# Fitting a minibinder to a helix-turn-helix regulator

A protein surface that mixes greasy and charged side chains asks two things of a binder: cover the hydrophobic atoms, and give the polar groups beside them either a partner or access to water. The site here, on a helix-turn-helix transcriptional regulator from Sphingomonas, posed that problem along a mostly helical stretch.

Target sequence: MTAMPSPDTIRERIKFLAAQRGTTLLDLSKRIGRNEAYLQQFIERGSPRRLREDDRLHLAMALDVDERLLGARDPWSPIDASAEVQLALI

Starting minibinder, 89 residues long: SNEELARELEEDRRDIAALTDLAESLVKKGKLSKEDAERLRRALKDPKGDEEAKRIMRKVLAAMDDPEMRQMAAEQFAKLIARYRRRAQ

A model of the two together, with the target as the first chain:
Amino acid sequence: MTAMPSPDTIRERIKFLAAQRGTTLLDLSKRIGRNEAYLQQFIERGSPRRLREDDRLHLAMALDVDERLLGARDPWSPIDASAEVQLALI
Amino acid sequence: SNEELARELEEDRRDIAALTDLAESLVKKGKLSKEDAERLRRALKDPKGDEEAKRIMRKVLAAMDDPEMRQMAAEQFAKLIARYRRRAQ
Repeated sequence: MTAMPSPDTIRERIKFLAAQRGTTLLDLSKRIGRNEAYLQQFIERGSPRRLREDDRLHLAMALDVDERLLGARDPWSPIDASAEVQLALI
Repeated sequence: SNEELARELEEDRRDIAALTDLAESLVKKGKLSKEDAERLRRALKDPKGDEEAKRIMRKVLAAMDDPEMRQMAAEQFAKLIARYRRRAQ
């Protein structure tokens, strides 16, 4: 298993998060500046195969989650201090 | 307060919907029986059904391939059960 989630895994995560937030794919599509069918096409038709980087970022912000849950790679930087802070809070 | 209770009840509804949808997705993949998904739905809506819901949730979590979704689902379920138990006191 790779560490990076597959597109299908990302699609399932988006559906779960949307339900948990009490929102819809239609509303989320509009919130990220796309036509209202955008996320439904991504999730149900598999098009596009992967979210564009801007769409992924805006979606992570709309869902209030770490962009890596939606397929962003771990950042290359010495700023993994956020992971240490998360561990300290647990 | 009445506003805090209303927020918690809406949170319950959203948690139940999300967990129910998750179980149905596993049914479509052949990883969970339809009977177990239906039992989970009923148990999640019953504040006194937490032991039944726990039993089925263990099956759900064991069937999931995505460790991040597994963790999120487990946390969501635990929070729901905790709210039920607190309100039953």

All structures and binding effects described here came from computation, with nothing measured at the bench.

## D66Y

D66Y was predicted to be strongly affinity-reducing. In the starting design, the binder's loop residue Asp66 rested against target Thr9 and formed a salt bridge with target Arg13. Tyrosine removed the charge and added bulk, either of which could have hurt. The variant had no dependable pose to inspect.

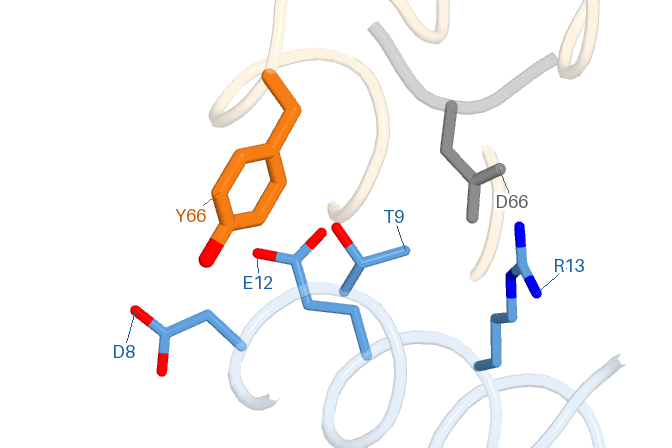
D66Y overlaid on the earlier design's pose, with the old side chain gray, the new one orange, and target Asp8, Thr9, Glu12 and Arg13 blue. In every panel, a dashed line is a polar contact in that particular model; the description keeps to bonds found in a majority of the models.

## M69Q

Introducing M69Q sharply lowered predicted binding. Met69, on binder helix 4, had lain against target Glu12, Arg13 and Phe16. Glutamine has a similar reach, but its polar amide probably made a poor neighbor for the aromatic ring. No clear binding mode emerged.

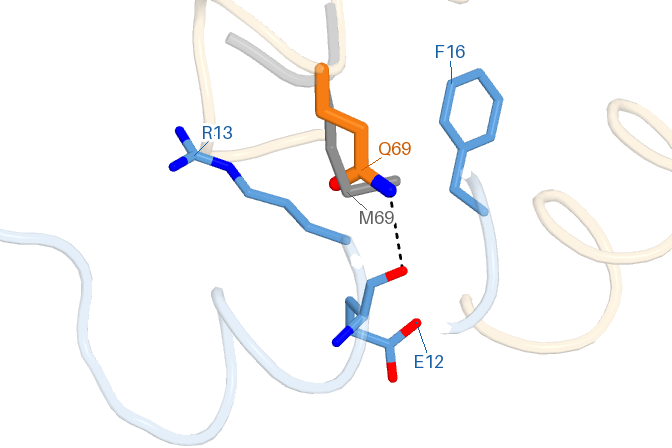
M69Q beside target Glu12, Arg13 and Phe16.

## E68I and Q76E

With E68I and Q76E in place, modelled binding was far worse than for the starting design. On binder helix 4, Glu68 had touched target Arg13 and Leu69, while Gln76 met target Phe16 and Gln20. The variant could not be placed reliably, and neither swap could be singled out as the cause.

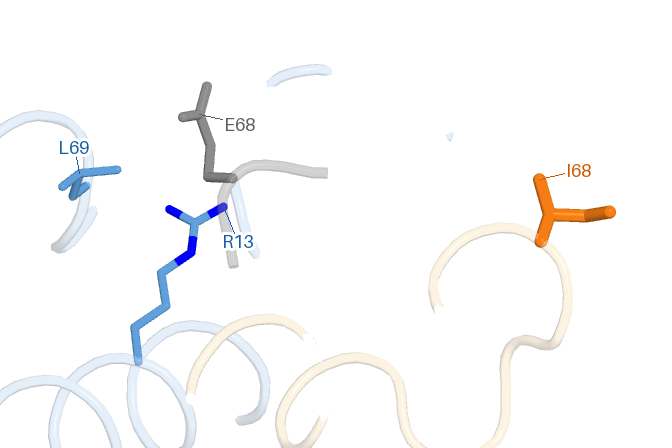
E68I overlaid on the earlier pose, near target Arg13 and Leu69.

## A18R and M72L

The pairing of A18R and M72L came out as severely affinity-reducing in the prediction. Ala18 on binder helix 1 had sat against target Phe16 and Ala19, and Met72 on helix 4 against target Phe16 and Leu17. Arginine may have been too large, or branched leucine the wrong shape, but there was no trustworthy pose to settle it.

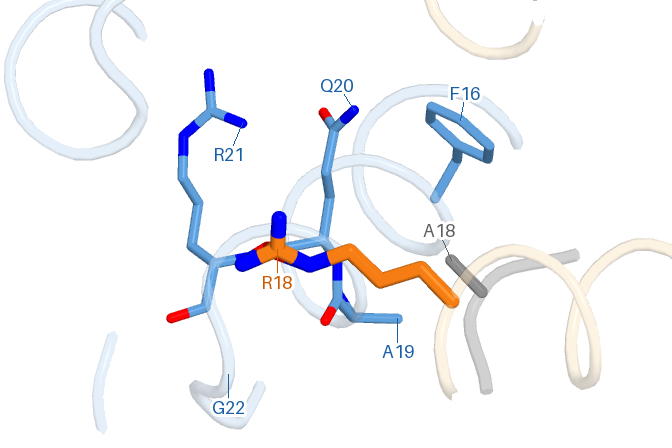
A18R with target Phe16, Ala19, Gln20, Arg21 and Gly22.

## D66Q

Swapping in D66Q cut computed binding steeply and left the pose uncertain. Glutamine can form hydrogen bonds but is neutral, so it could not reproduce the salt bridge to target Arg13. Polarity alone seemed insufficient in this binder loop.

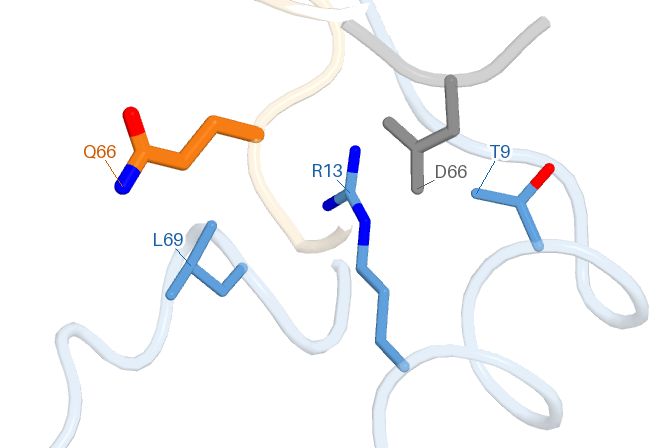
D66Q overlaid on the earlier pose, with target Thr9, Arg13 and Leu69.

## M69Y

Carrying M69Y, the binder was predicted to engage the target far less well, and it found no convincing orientation. A ring might seem a natural partner for target Phe16, but tyrosine is rigid and has a polar tip. Together with M69Q, this suggested that the spot suited a flexible, nonpolar chain.

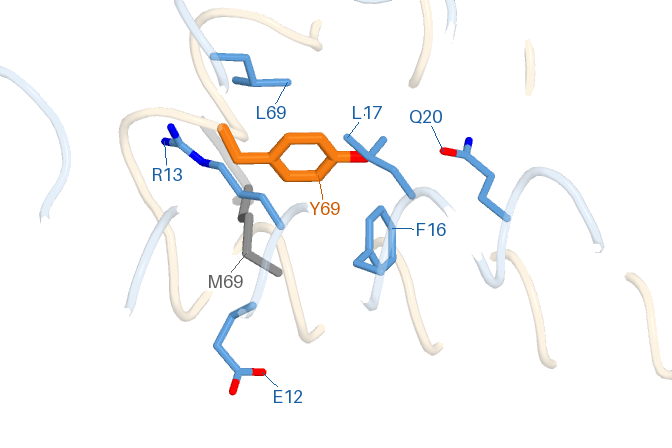
M69Y among target Glu12, Arg13, Phe16, Leu17, Gln20 and Leu69.

## D66H

The computed verdict on D66H was a large loss of affinity. Histidine is mostly uncharged at neutral pH and offers no negative partner for target Arg13. That was a plausible cause, though the new contacts could not be established.

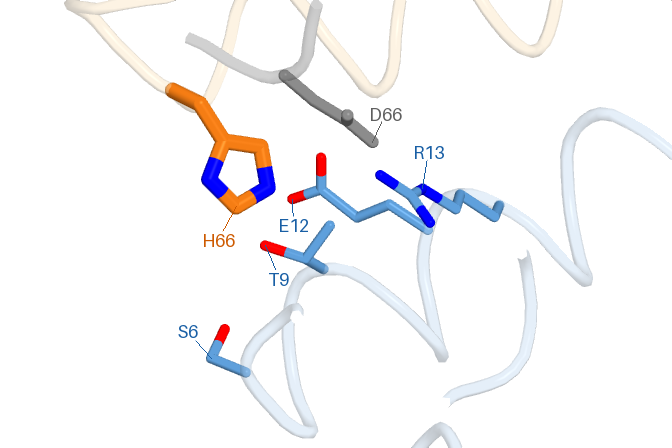
D66H overlaid on the earlier pose, near target Ser6, Thr9, Glu12 and Arg13.

## D66S

Introducing D66S greatly weakened predicted binding, again without a reliable pose. Serine is small, so crowding could hardly explain all the losses at binder position 66. Every replacement had removed the negative charge facing target Arg13, making that the likeliest common cause. The starting design remained the best design so far.

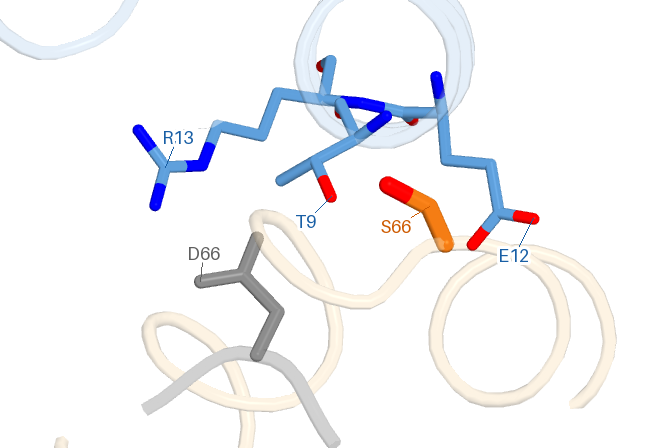
D66S overlaid on the earlier pose, beside target Thr9, Glu12 and Arg13.

## D21F

With D21F in place, the modelled binder engaged the target better than the starting design did. Asp21 on binder helix 1 had only grazed target Ala19, whereas phenylalanine leaned on target Lys15, probably using the hydrocarbon stretch of the lysine side chain.

Elsewhere, binder Arg14 reached target Gln20, binder Leu22 met target Phe16, and binder Ser25 hydrogen-bonded to target Glu12, which lost its salt bridge with binder Lys29. D21F was carried forward.

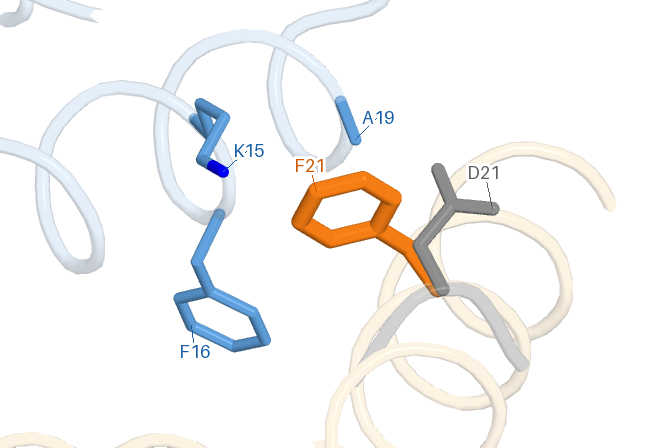
D21F with target Lys15, Phe16 and Ala19.

## E11L and L22A

Together, E11L and L22A were predicted to be affinity-enhancing. Both lay on binder helix 1, where position 11 made no steady target contact before or after, and position 22 kept touching target Phe16. Binder Ala73 now reached that ring too, while binder Met69 lost contact with target Glu12.

The smaller alanine may have let the helices settle around the ring, but neither swap was tested alone. Both were kept.

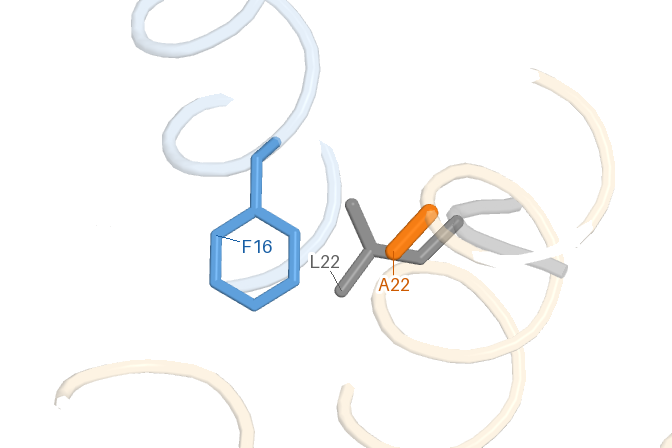
L22A next to target Phe16.

## Q76E

Adding Q76E raised predicted binding. In the best design so far, binder Gln76 touched only target Gln20. Glutamate kept that contact, added a hydrogen bond to it and also reached target Phe16. Binder Asp15 gained its own hydrogen bond to target Gln20, while binder Met69 and Met72 picked up target Glu12 and Arg13, respectively.

A carboxylate is a good acceptor for a glutamine amide, which may explain the gain. The swap was kept. Its earlier poor showing could have reflected either the accompanying E68I or the different background.

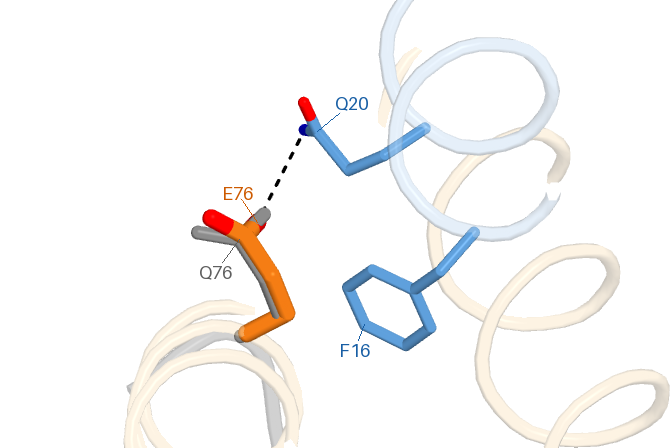
Q76E facing target Phe16 and Gln20.

## S25F and E68W

With S25F and E68W installed, predicted binding fell far below that of the best design so far. Binder Phe25 lay against target Glu12 and Lys15 but gave up serine's hydrogen bond to the former. Binder Trp68 added target Leu17 to the existing contacts with Arg13 and Leu69.

Meanwhile, binder Phe21 lost target Phe16 and gained Ala19, and hydrogen bonds vanished from binder Arg14 to the target's Arg21 backbone and from binder Asp15 to target Gln20. One or both rings may have nudged the interface out of register.

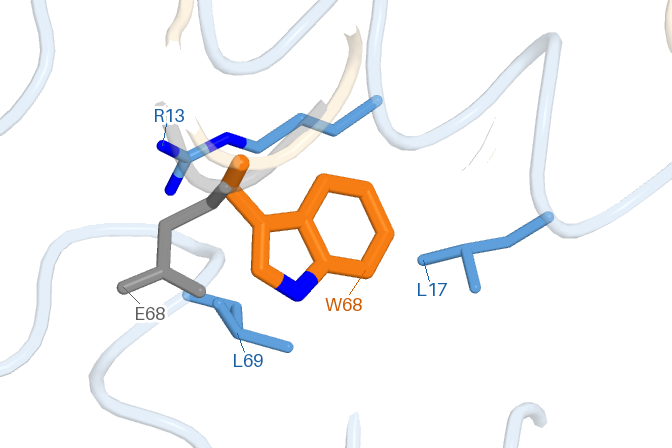
E68W with target Arg13, Leu17 and Leu69.

## T20K

T20K was computed to be roughly affinity-neutral. Neither threonine nor lysine at this spot on binder helix 1 made steady contact with the target, so the added charge presumably had little to act on. It was not kept.

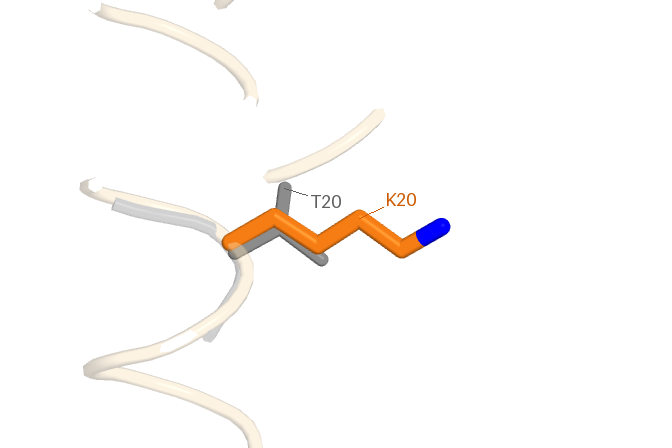
T20K, with no target residue near enough to draw.

## E68M

Introducing E68M left predicted binding essentially intact. Methionine touched target Arg13 and Leu69 just as glutamate had, suggesting that a long, flexible chain served at binder position 68 with or without a charge. The design retained glutamate.

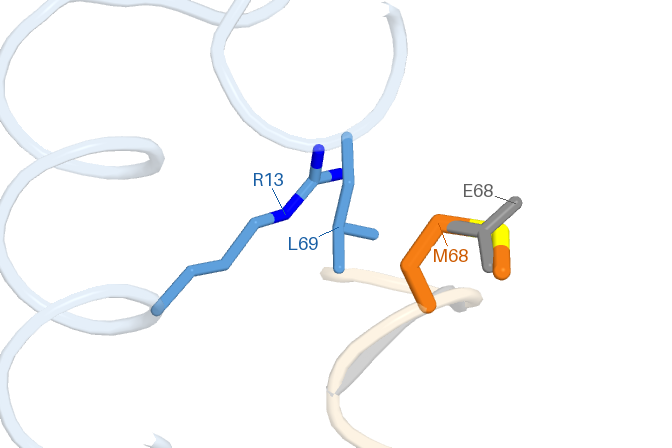
E68M beside target Arg13 and Leu69.

## A22W

With A22W, the target was engaged far more weakly in the model. Binder position 22 still touched target Phe16, but the hydrogen bond from binder Asp15 to target Gln20 disappeared, as did contacts from binder Asp66 to target Thr9 and binder Met69 to target Glu12. Such scattered losses suggested that tryptophan acted as a wedge. Alanine stayed.

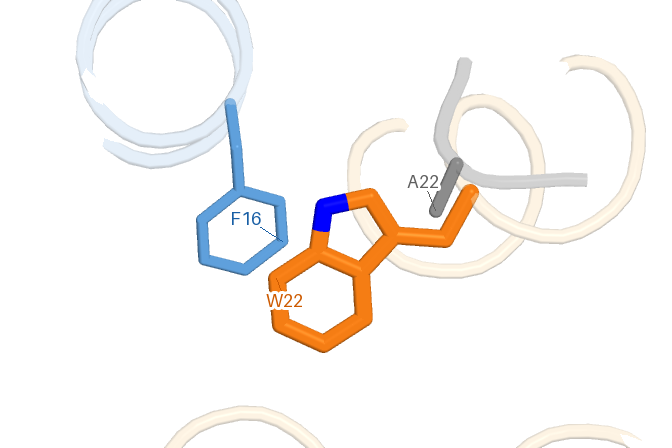
A22W against target Phe16.

## F21Y

The prediction for F21Y was about affinity-neutral. Binder Phe21 by now touched target Glu12, Lys15 and Phe16, and tyrosine did the same. The shared ring apparently did the work, and phenylalanine was retained.

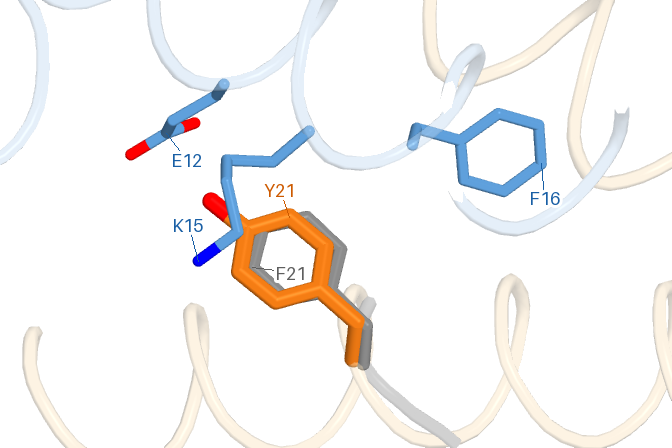
F21Y with target Glu12, Lys15 and Phe16.

## A18F

Introducing A18F lowered predicted binding by a wide margin. Phenylalanine touched target Phe16, Ala19 and Gln20, as alanine had, and binder Phe21 gained target Ala19. However, binder Arg14 lost its packing against target Gln20 and Gly22, and binder Asp15 its hydrogen bond to Gln20. The ring probably propped that part of helix 1 away from the target, and the swap was dropped.

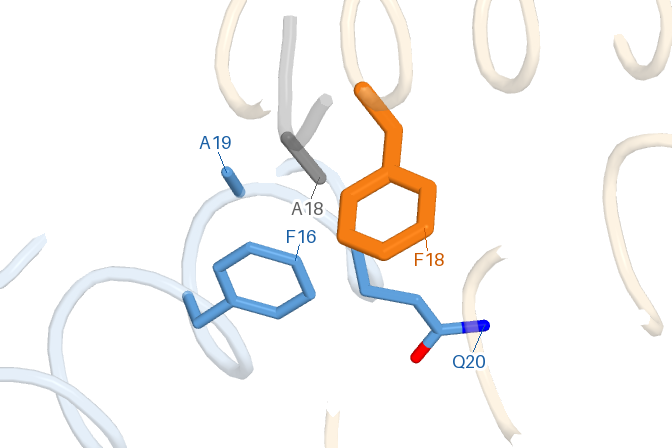
A18F near target Phe16, Ala19 and Gln20.

## The resulting design

The overall best design combined E11L, D21F, L22A and Q76E. It had a confidently modelled interface and was predicted to bind far better than the start.

Final sequence: SNEELARELELDRRDIAALTFAAESLVKKGKLSKEDAERLRRALKDPKGDEEAKRIMRKVLAAMDDPEMRQMAAEEFAKLIARYRRRAQ

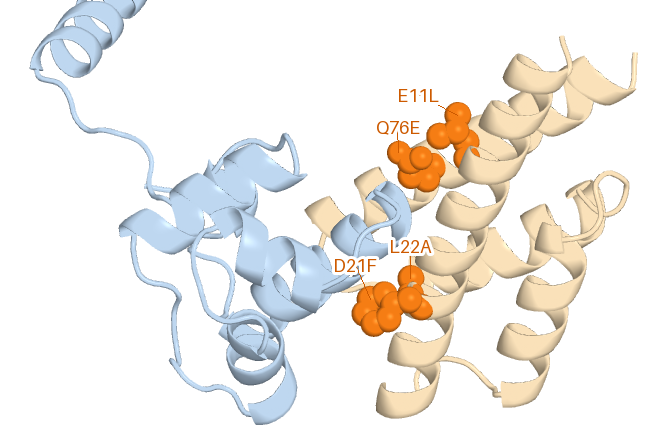
The whole final complex, with the target pale blue, the binder pale orange and side chains that differ from the start as orange spheres.

## What this target wants

The predictions favored surrounding target Phe16 with side chains from binder helices 1 and 4: small alanines at 18 and 22, an aromatic ring at 21 and flexible methionine at 69. Binder Met72 and Ala73 joined that cluster, though neither was varied alone.

Around it, they favored specific polar partners, most clearly binder Asp66 for target Arg13 and binder Glu76 for target Gln20. In the final model, binder Asp15 also bonded to that glutamine, binder Arg14 to the target's Arg21 backbone, and binder Ser25 and Lys29 to target Glu12, with the lysine's salt bridge restored. Binder position 68 accepted either glutamate or methionine.

The changes to avoid, by these predictions, were removing the charge at binder position 66, putting glutamine or tyrosine at 69, and forcing large rings into 18 or 22, where they kept their local contacts while others were lost across the interface.